Shaping a minibinder against the bacterial heat shock protein HspQ

Our target is HspQ, with this sequence: MASSNNAKFSIGETVKHRHFDFRGVIYDVDFEFNNSEEWYQSIPKDVRPRKDQPFYHLLAESNDVTYEAYVSEQNLLLDKSKEPVKHPLIEEIFSGKKGSNYFKISN

Our starting binder, 88 residues long, is this: MKLEKVIEKFKEFLKELAEFDIFIGISGIANIAIALIKAEGLDVKDPEVKKAVVERMSETLESLKYIDKEEAVKLLKKYLDEKIAELQ

The predicted pose of the binder on its target:
Amino acid sequence: MASSNNAKFSIGETVKHRHFDFRGVIYDVDFEFNNSEEWYQSIPKDVRPRKDQPFYHLLAESNDVTYEAYVSEQNLLLDKSKEPVKHPLIEEIFSGKKGSNYFKISN
Amino acid sequence: MKLEKVIEKFKEFLKELAEFDIFIGISGIANIAIALIKAEGLDVKDPEVKKAVVERMSETLESLKYIDKEEAVKLLKKYLDEKIAELQ
């Protein structure tokens, strides 16, 4: 059995950035880039990600600041730390945590 | 001088995030603004500091293609006021 075009990460998983001191919990997935073209073109060409990959919406923390972030799959790794992410919206979106994974109670 | 440092560090930080393909929402921008204001020893509750930060950071957001200036002013002011009200 072969699987292609699947997102590497799932909603509720904790990820970290390859290069920036940053971690977050995935709360939504775009299977291709779906944000401002103007902003995309503002990314320096030599580091501009391909649009035809998943981009993840993250409840993120970095250096004691929290924010909602949007990052390409190519720049993310699983974060196997069991430390909670301290984003204030986590408790609004997720019901609990098991290890590094957050889960929802179904709608 | 301190305000100019705040604005320059803000611009440098957003440019750094773009180099790592990290887009952040305006609520998070307000968190960054508060952190930078405090780091330079300015009072986040000072109305003159808030006014100047809103104006200057909104100009920066537009120049970096985040959002147009008019919408940035509206949202950044809203989120800064909300987050400052939560401080003791």

Let's walk around the site. On the target, His17, His19, Phe20 and Phe22 form a patch of rings. The binder covers it with Phe13, Glu16, Leu17 and its own Phe20, all on its first helix, and with Ile22 in the following loop. That loop then runs along a target strand, where binder Phe23 and Gly25 make backbone hydrogen bonds with target Tyr70 and Glu68. Asn31, on the binder's second helix, bonds to the backbone of target Thr66. Binder Lys65 and Tyr66, in a later loop, meet a target helix carrying Glu38, Trp39 and Ser42.

Every structure and change in binding here is computed, and none is measured. Each variant is built on the best design so far, the incumbent, and compared with it.

We begin with four substitutions in the binder: tyrosine in place of Leu17, valine in place of Ile22, aspartate in place of Asn31 and glutamate in place of Lys65. This variant scores far below the start. Leu17 and Ile22 originally lie on the target's ring patch, Asn31 holds its strand, and Lys65 rests against its Glu38, which a glutamate might repel. But the variant cannot be placed reliably on the target, so we can't say which change matters most.

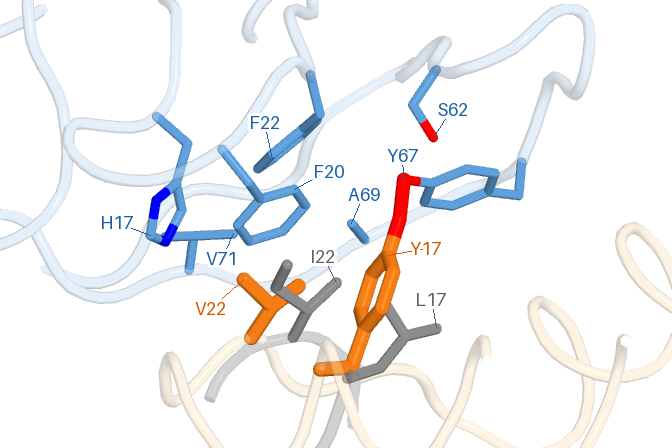
Valine in place of binder Ile22 and tyrosine in place of Leu17, near target His17, Phe20, Phe22 and Val71, with old side chains gray, new ones orange and target residues blue. These views use one predicted model apiece and draw its polar contacts as dashes; the discussion ignores those that don't recur across predictions.

Next, on the binder's first helix, come lysine in place of Ala18 and tyrosine in place of Glu19. The pair is computed to be favorable. Where the alanine only grazes target Ile43 and Pro44, the lysine lies against Trp39, Ser42 and Ile43 and hydrogen bonds to Ser42. Position 19 trades target Pro44 for Val47. Larger side chains plausibly cover this surface better, though neither can take the credit alone. Both are carried forward in the new incumbent.

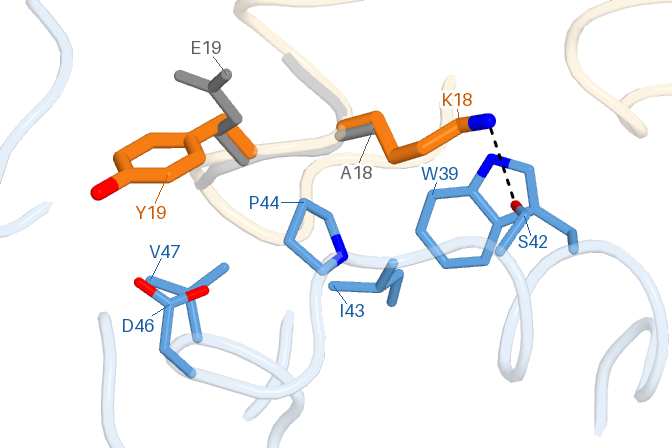
Lysine in place of binder Ala18 and tyrosine in place of Glu19, with target Trp39, Ser42, Ile43, Pro44 and Val47.

Now take glutamine in place of binder Asn31. It is predicted to destabilize the complex. The asparagine bonds to the backbone of target Thr66; the glutamine still hydrogen bonds to that residue, but no longer to its backbone. Elsewhere, binder Lys18 leaves target Trp39. The amide is the same, so its extra reach may be what fits poorly.

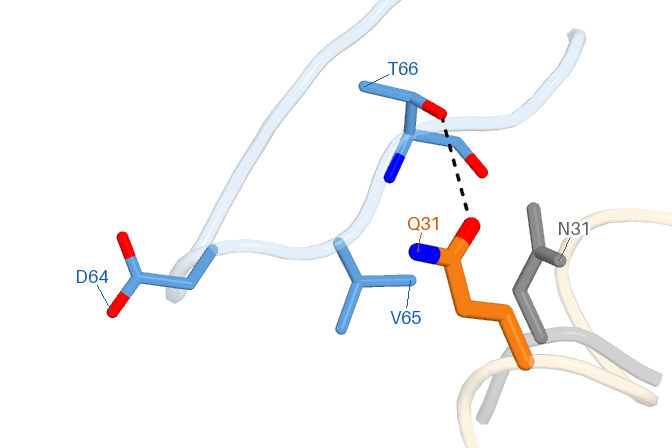
Glutamine in place of binder Asn31, beside target Asp64, Val65 and Thr66.

Proline in place of Val44, in a binder loop, is predicted to be neutral. Neither residue keeps any lasting contact with the target, and whatever stiffness proline adds brings no evident benefit. We keep the valine.

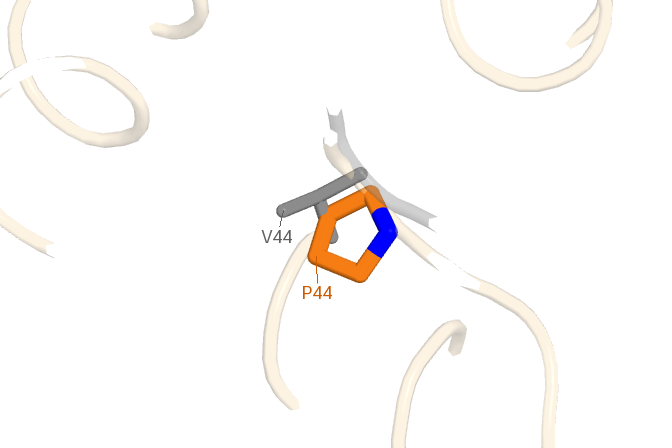
Proline in place of binder Val44, with no target residue near enough to draw.

What about tyrosine in place of binder Asn31? It is predicted to be severely damaging. The bond to the backbone of target Thr66 disappears, the ring merely brushes that residue, and binder Lys18 again loses target Trp39. Taken with the glutamine, this suggests a position suited to a short amide that can meet the strand's backbone.

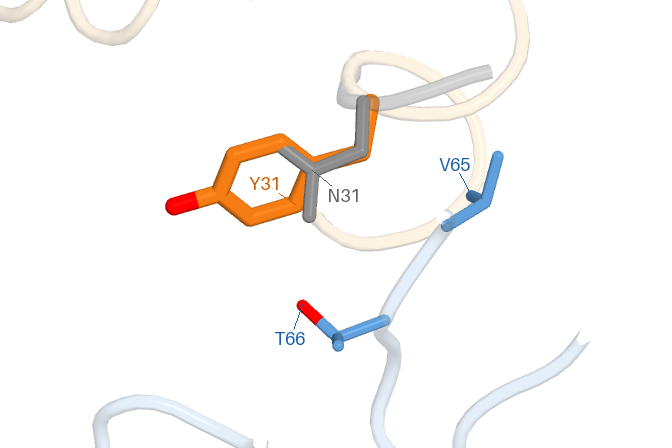
Tyrosine in place of binder Asn31, beside target Val65 and Thr66.

The next binder variant has tyrosine in place of both Phe13 and Lys18, valine in place of Phe23 and phenylalanine in place of Lys65. It is a far poorer predicted binder than the incumbent. Its position on the target is uncertain, leaving us only the old contacts. Binder Lys18, Phe23 and Lys65 all touch the target helix around Trp39, so remodelling that whole side together may be the trouble.

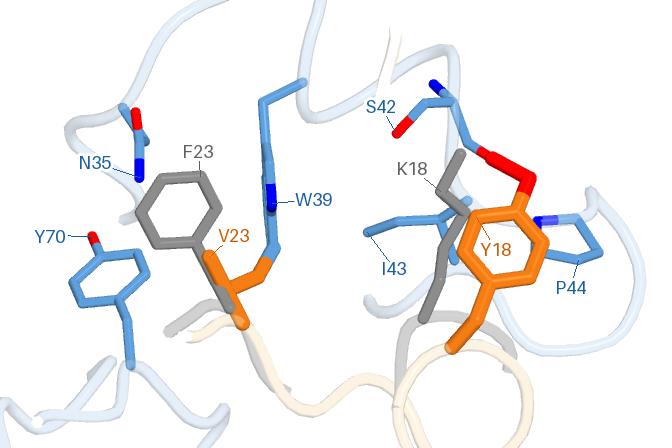
Valine in place of binder Phe23 and tyrosine in place of Lys18, with target Trp39, Ser42, Ile43 and Tyr70.

Suppose the binder instead takes leucine in place of Lys18, histidine in place of Ser27, valine in place of Lys65 and methionine in place of Tyr66. The set is computed to be unfavorable. Leu18 still lies on target Trp39 and Ser42, but without the hydrogen bond, and His27 loses the serine's faint contact with target Glu68. Val65 gives up target Glu38 for Trp39, bonding to Ser42 through its backbone, while Met66 fails to replace the tyrosine on Trp39. Backbone bonds to target Ser72 and Glu68, from binder Asp21 and Gly25, also go, hinting that the binder sits differently.

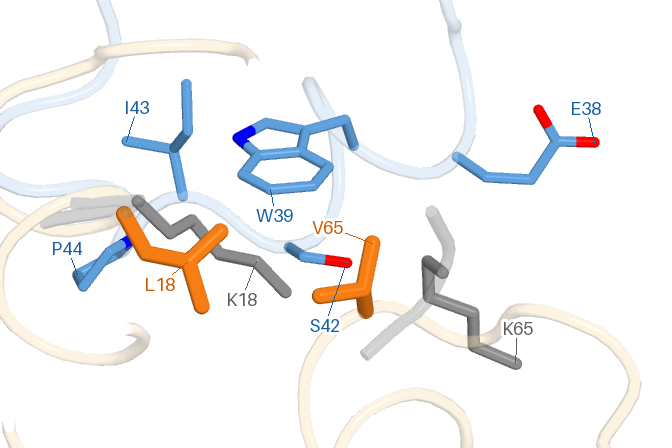
Leucine in place of binder Lys18 and valine in place of Lys65, with target Glu38, Trp39, Ser42 and Ile43.

Isoleucine in place of binder Lys18, on its own, is predicted to be tolerated, with no real gain. It keeps target Trp39 and Ile43 and loses Ser42, while binder Tyr19 picks up target Pro44. So the lysine's hydrogen bond seems dispensable when nonpolar packing can make up for it. The incumbent retains lysine.

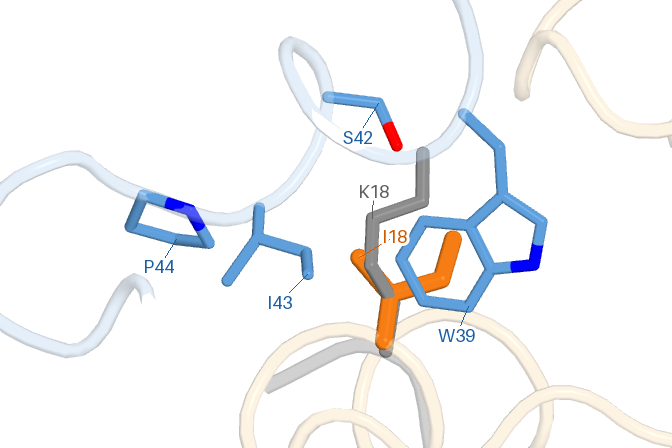
Isoleucine in place of binder Lys18, with target Trp39, Ser42, Ile43 and Pro44.

With asparagine in place of the binder's Phe20, the design scores about level with the incumbent. The smaller residue loses target His19, but keeps its backbone bond to His17 and still lies against His17 and the target's Phe20. Binder Lys18 also gains target Pro44. A ring is apparently optional here, perhaps because the backbone does much of the work. The phenylalanine stays.

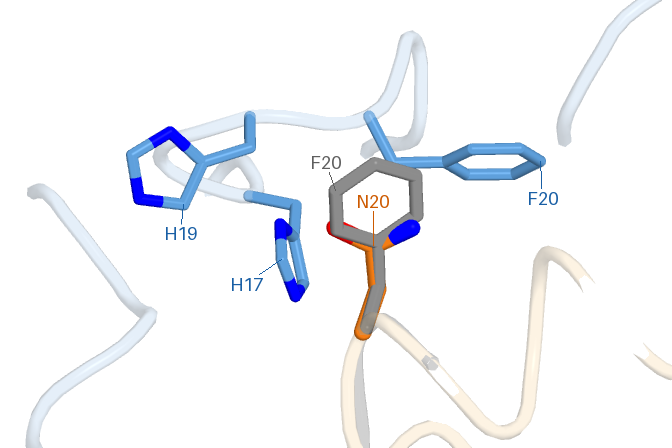
Asparagine in place of binder Phe20, beside target His17, His19 and Phe20.

Now the binder gets alanine in place of both Glu16 and Leu64, valine in place of Ile24 and histidine in place of Tyr66. Together they are predicted to destabilize the complex. Ala16 hardly reaches target Phe20, Val24 keeps target Tyr67 but loses Ala69, and His66 only skims target Trp39. Position 64 is marginal either way. Every side chain has shrunk, and the likely cost is thinner packing in several places.

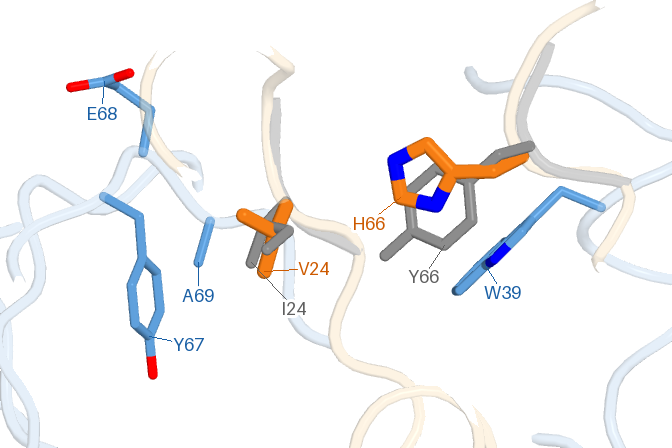
Valine in place of binder Ile24 and histidine in place of Tyr66, with target Trp39, Tyr67, Glu68 and Ala69.

Leucine in place of binder Lys65, with nothing else changed, is computed to be strongly unfavorable. The lysine lies along target Glu38 and Ser42, whereas the leucine manages only a glancing contact with Trp39. The effects spread. Binder Tyr66 gains target Ser42, but Lys18 loses Trp39 and shifts its hydrogen bond to the backbone of Ser42, and binder Asp21 loses its bond to the backbone of target Ser72. We can infer that a long, positive side chain beside the target's acidic Glu38 helps to seat the binder.

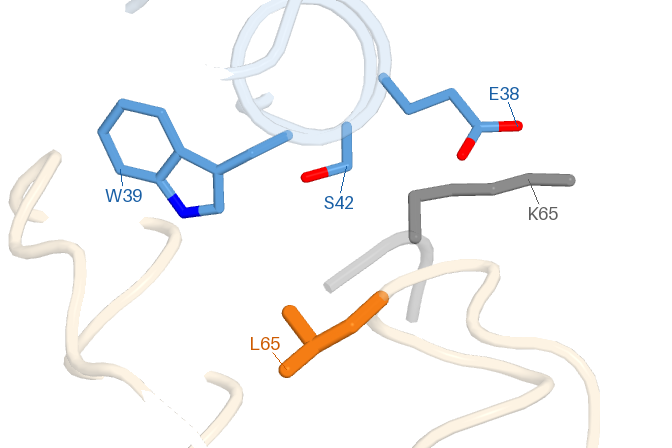
Leucine in place of binder Lys65, with target Glu38, Trp39 and Ser42.

Consider glycine in place of Asp21, in the loop after the binder's first helix. It is predicted to stabilize the complex, and it joins the incumbent. That may surprise you, because the aspartate touches target Pro49 and hydrogen bonds to Ser72 and Asn75, while the glycine scarcely touches anything. However, the backbone of binder Phe20 now bonds to target Asn75. Perhaps glycine lets the loop settle closer, or spares it the cost of burying a charge.

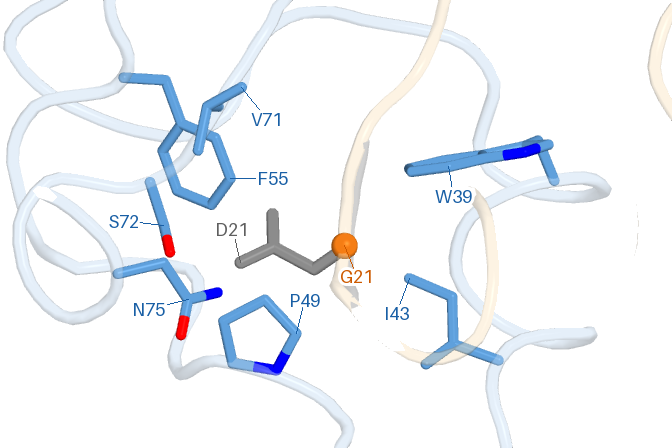
Glycine in place of binder Asp21, among target Trp39, Pro49, Val71, Ser72 and Asn75.

On that binder we have tyrosine in place of both Phe13 and Phe20, tryptophan in place of Phe23 and arginine in place of Lys38. The combination is predicted to be advantageous, and all four are carried forward. Tyr13 stays on target Phe20 and adds a hydrogen bond to Tyr67. Tyr20 preserves the earlier contacts, as does Trp23 with target Trp39 and Tyr70, and Arg38 has no steady partner on the target. Binder Ile32 gains target Tyr67, while Lys18 loses Trp39. The new hydrogen bond and the broader tryptophan ring are plausible contributors, but neither is tested alone.

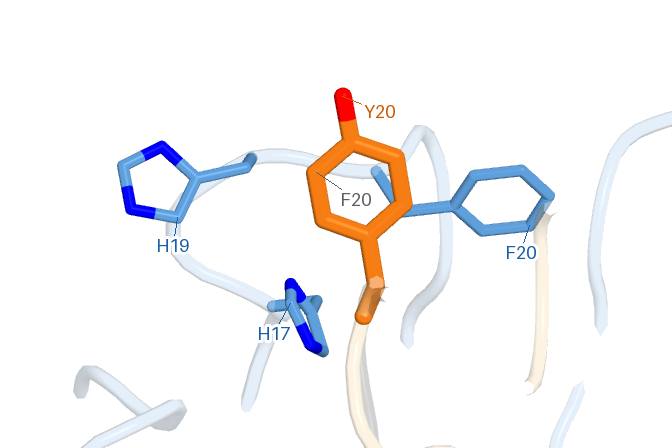
Tyrosine in place of binder Phe20, beside target His17, His19 and Phe20.

Tryptophan in place of binder Gly21, together with serine in place of Asn31, scores far below the new incumbent. No dependable arrangement of the complex emerges. The glycine lies close to target Trp39, Tyr70, Val71 and Asn75, where a large ring may not fit, and serine may be too short to reach the backbone of target Thr66. Either could be responsible.

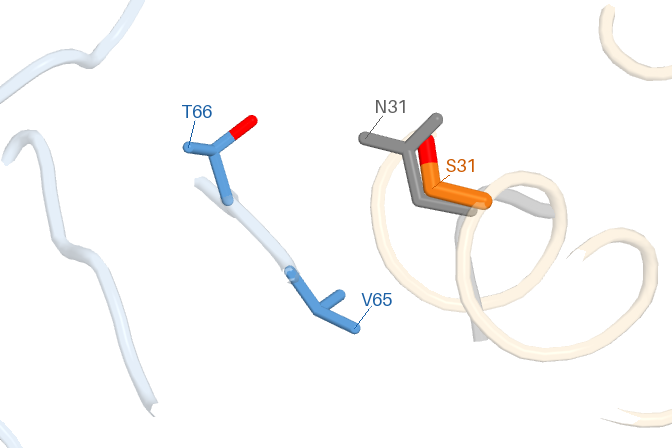
Serine in place of binder Asn31, laid onto the earlier design's pose beside target Val65 and Thr66.

Next are tryptophan in place of Leu17 on the binder's first helix and leucine in place of Gly28 on its second. These are predicted to be very damaging. In the incumbent, Leu17 rests on target Phe20, and Gly28 just meets the target strand from Val65 to Tyr67. Added bulk could push the partners apart at either spot, although the modelled complex is too uncertain to show it.

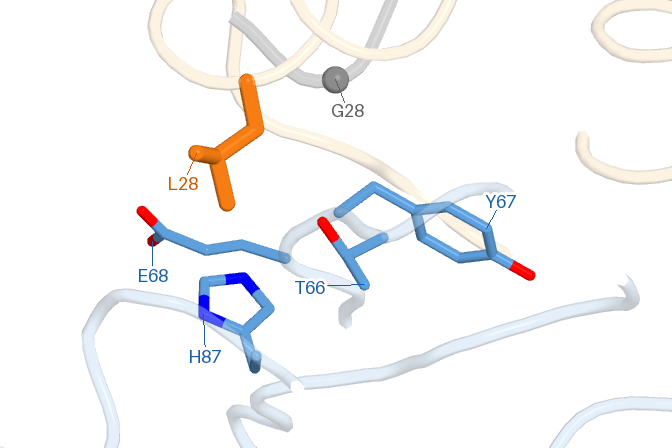
Leucine in place of binder Gly28, with target Thr66, Tyr67, Glu68 and His87.

Another variant gives the binder aspartate in place of Tyr13, proline in place of Ile22, lysine in place of Trp23 and threonine in place of Ile24. It is a much poorer predicted binder, with no trustworthy placement on the target. The old side chains cover nonpolar surface on target Phe20, Phe22, Trp39, Tyr67 and Tyr70. Charged and polar groups probably suit that surface badly, and proline could distort the loop where it pairs with the strand.

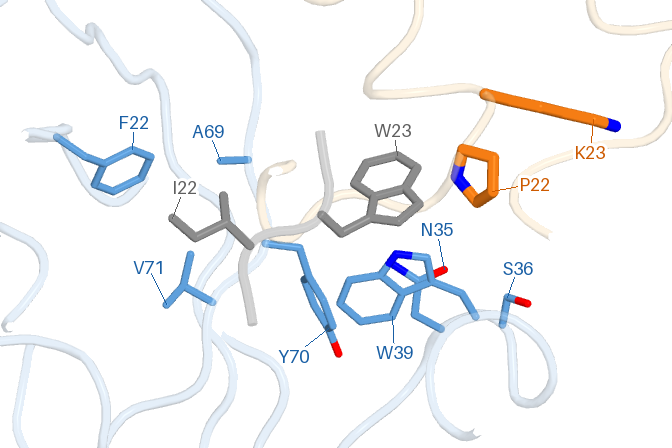
Proline in place of binder Ile22 and lysine in place of Trp23, laid onto the earlier design's pose near target Phe22, Trp39, Tyr70 and Val71.

Glutamate in place of Lys11, on the binder's first helix, leaves predicted binding essentially unchanged. The charge is reversed, but neither side chain engages the target consistently, which presumably explains the indifference. We keep the lysine.

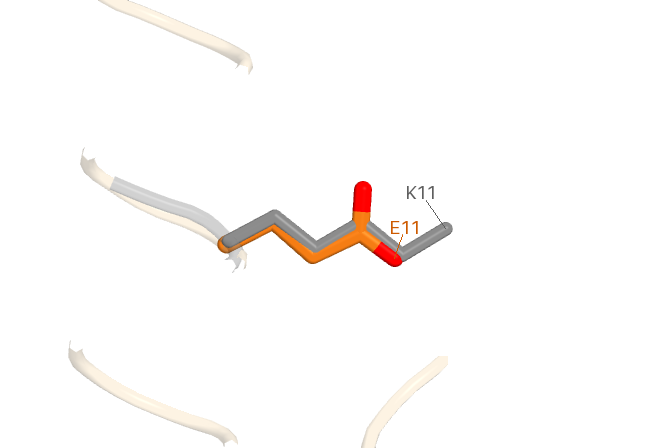
Glutamate in place of binder Lys11, with no target residue near enough to draw.

Now give the binder phenylalanine in place of Tyr13, methionine in place of Leu17, alanine in place of Gly21 and glutamate in place of Ile22. This is predicted to destabilize the complex greatly, and the new contacts cannot be read with confidence. Glutamate is a natural suspect, since it puts a charge where isoleucine nestles among target His17, Phe20, Phe22 and Val71. But the hydroxyl that bonds to target Tyr67 is gone too, and the four effects cannot be separated.

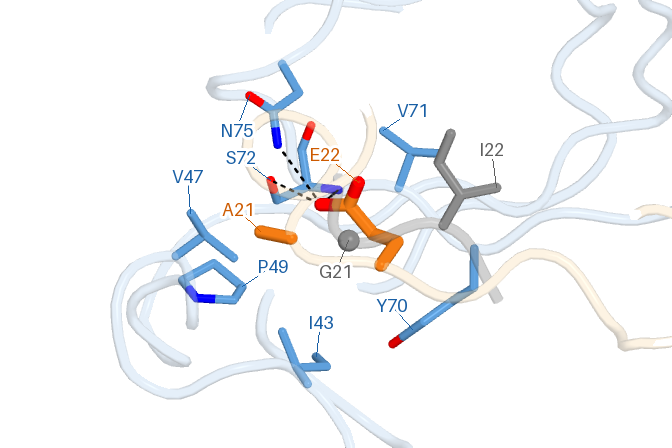
Glutamate in place of binder Ile22 and alanine in place of Gly21, with target Pro49, Tyr70, Val71, Ser72 and Asn75.

The best design overall therefore carries Tyr13, Lys18, Tyr19, Tyr20, Gly21, Trp23 and Arg38. It is a far better predicted binder than the start, and its interface is modelled with confidence.

Here is its sequence: MKLEKVIEKFKEYLKELKYYGIWIGISGIANIAIALIRAEGLDVKDPEVKKAVVERMSETLESLKYIDKEEAVKLLKKYLDEKIAELQ

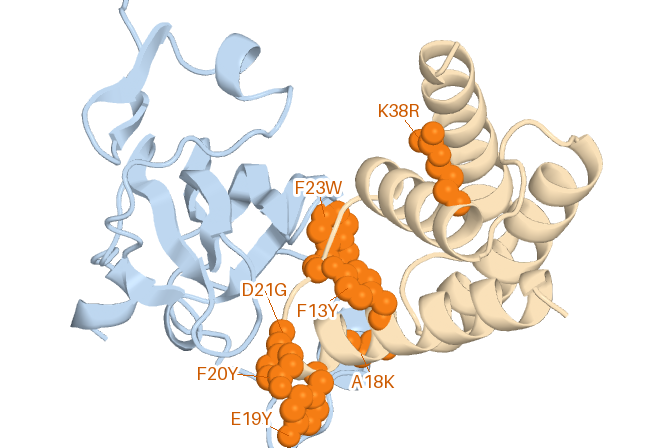
The whole final complex, with the target pale blue, the binder pale orange and the side chains that differ from the start as orange spheres.

So what does HspQ want from a binder? The predictions favor a nonpolar core, with binder Tyr13, Leu17 and Ile22 gathered on target Phe20, an aromatic residue at 23 against target Trp39 and Tyr70, and Ile24 and Ile32 on target Tyr67. They favor backbone pairing from binder positions 23 and 25 to the target strand, and they prefer glycine to aspartate at 21. Single substitutions point to the short amide of binder Asn31 for the backbone of target Thr66, and to binder Lys65, which forms a salt bridge with target Glu38 in the final model. Around these, the favored designs have lysine or isoleucine at binder position 18, tyrosine at 19 on target Val47 and tyrosine at 66 on target Trp39, while position 20 accepts a ring or an amide.

The predictions argue against longer side chains at binder position 31 and against a nonpolar replacement for Lys65. Less certainly, because the evidence comes from combined substitutions, they also argue against charges in the core, trimming several packing residues at once, and added bulk at binder positions 17, 21 and 28.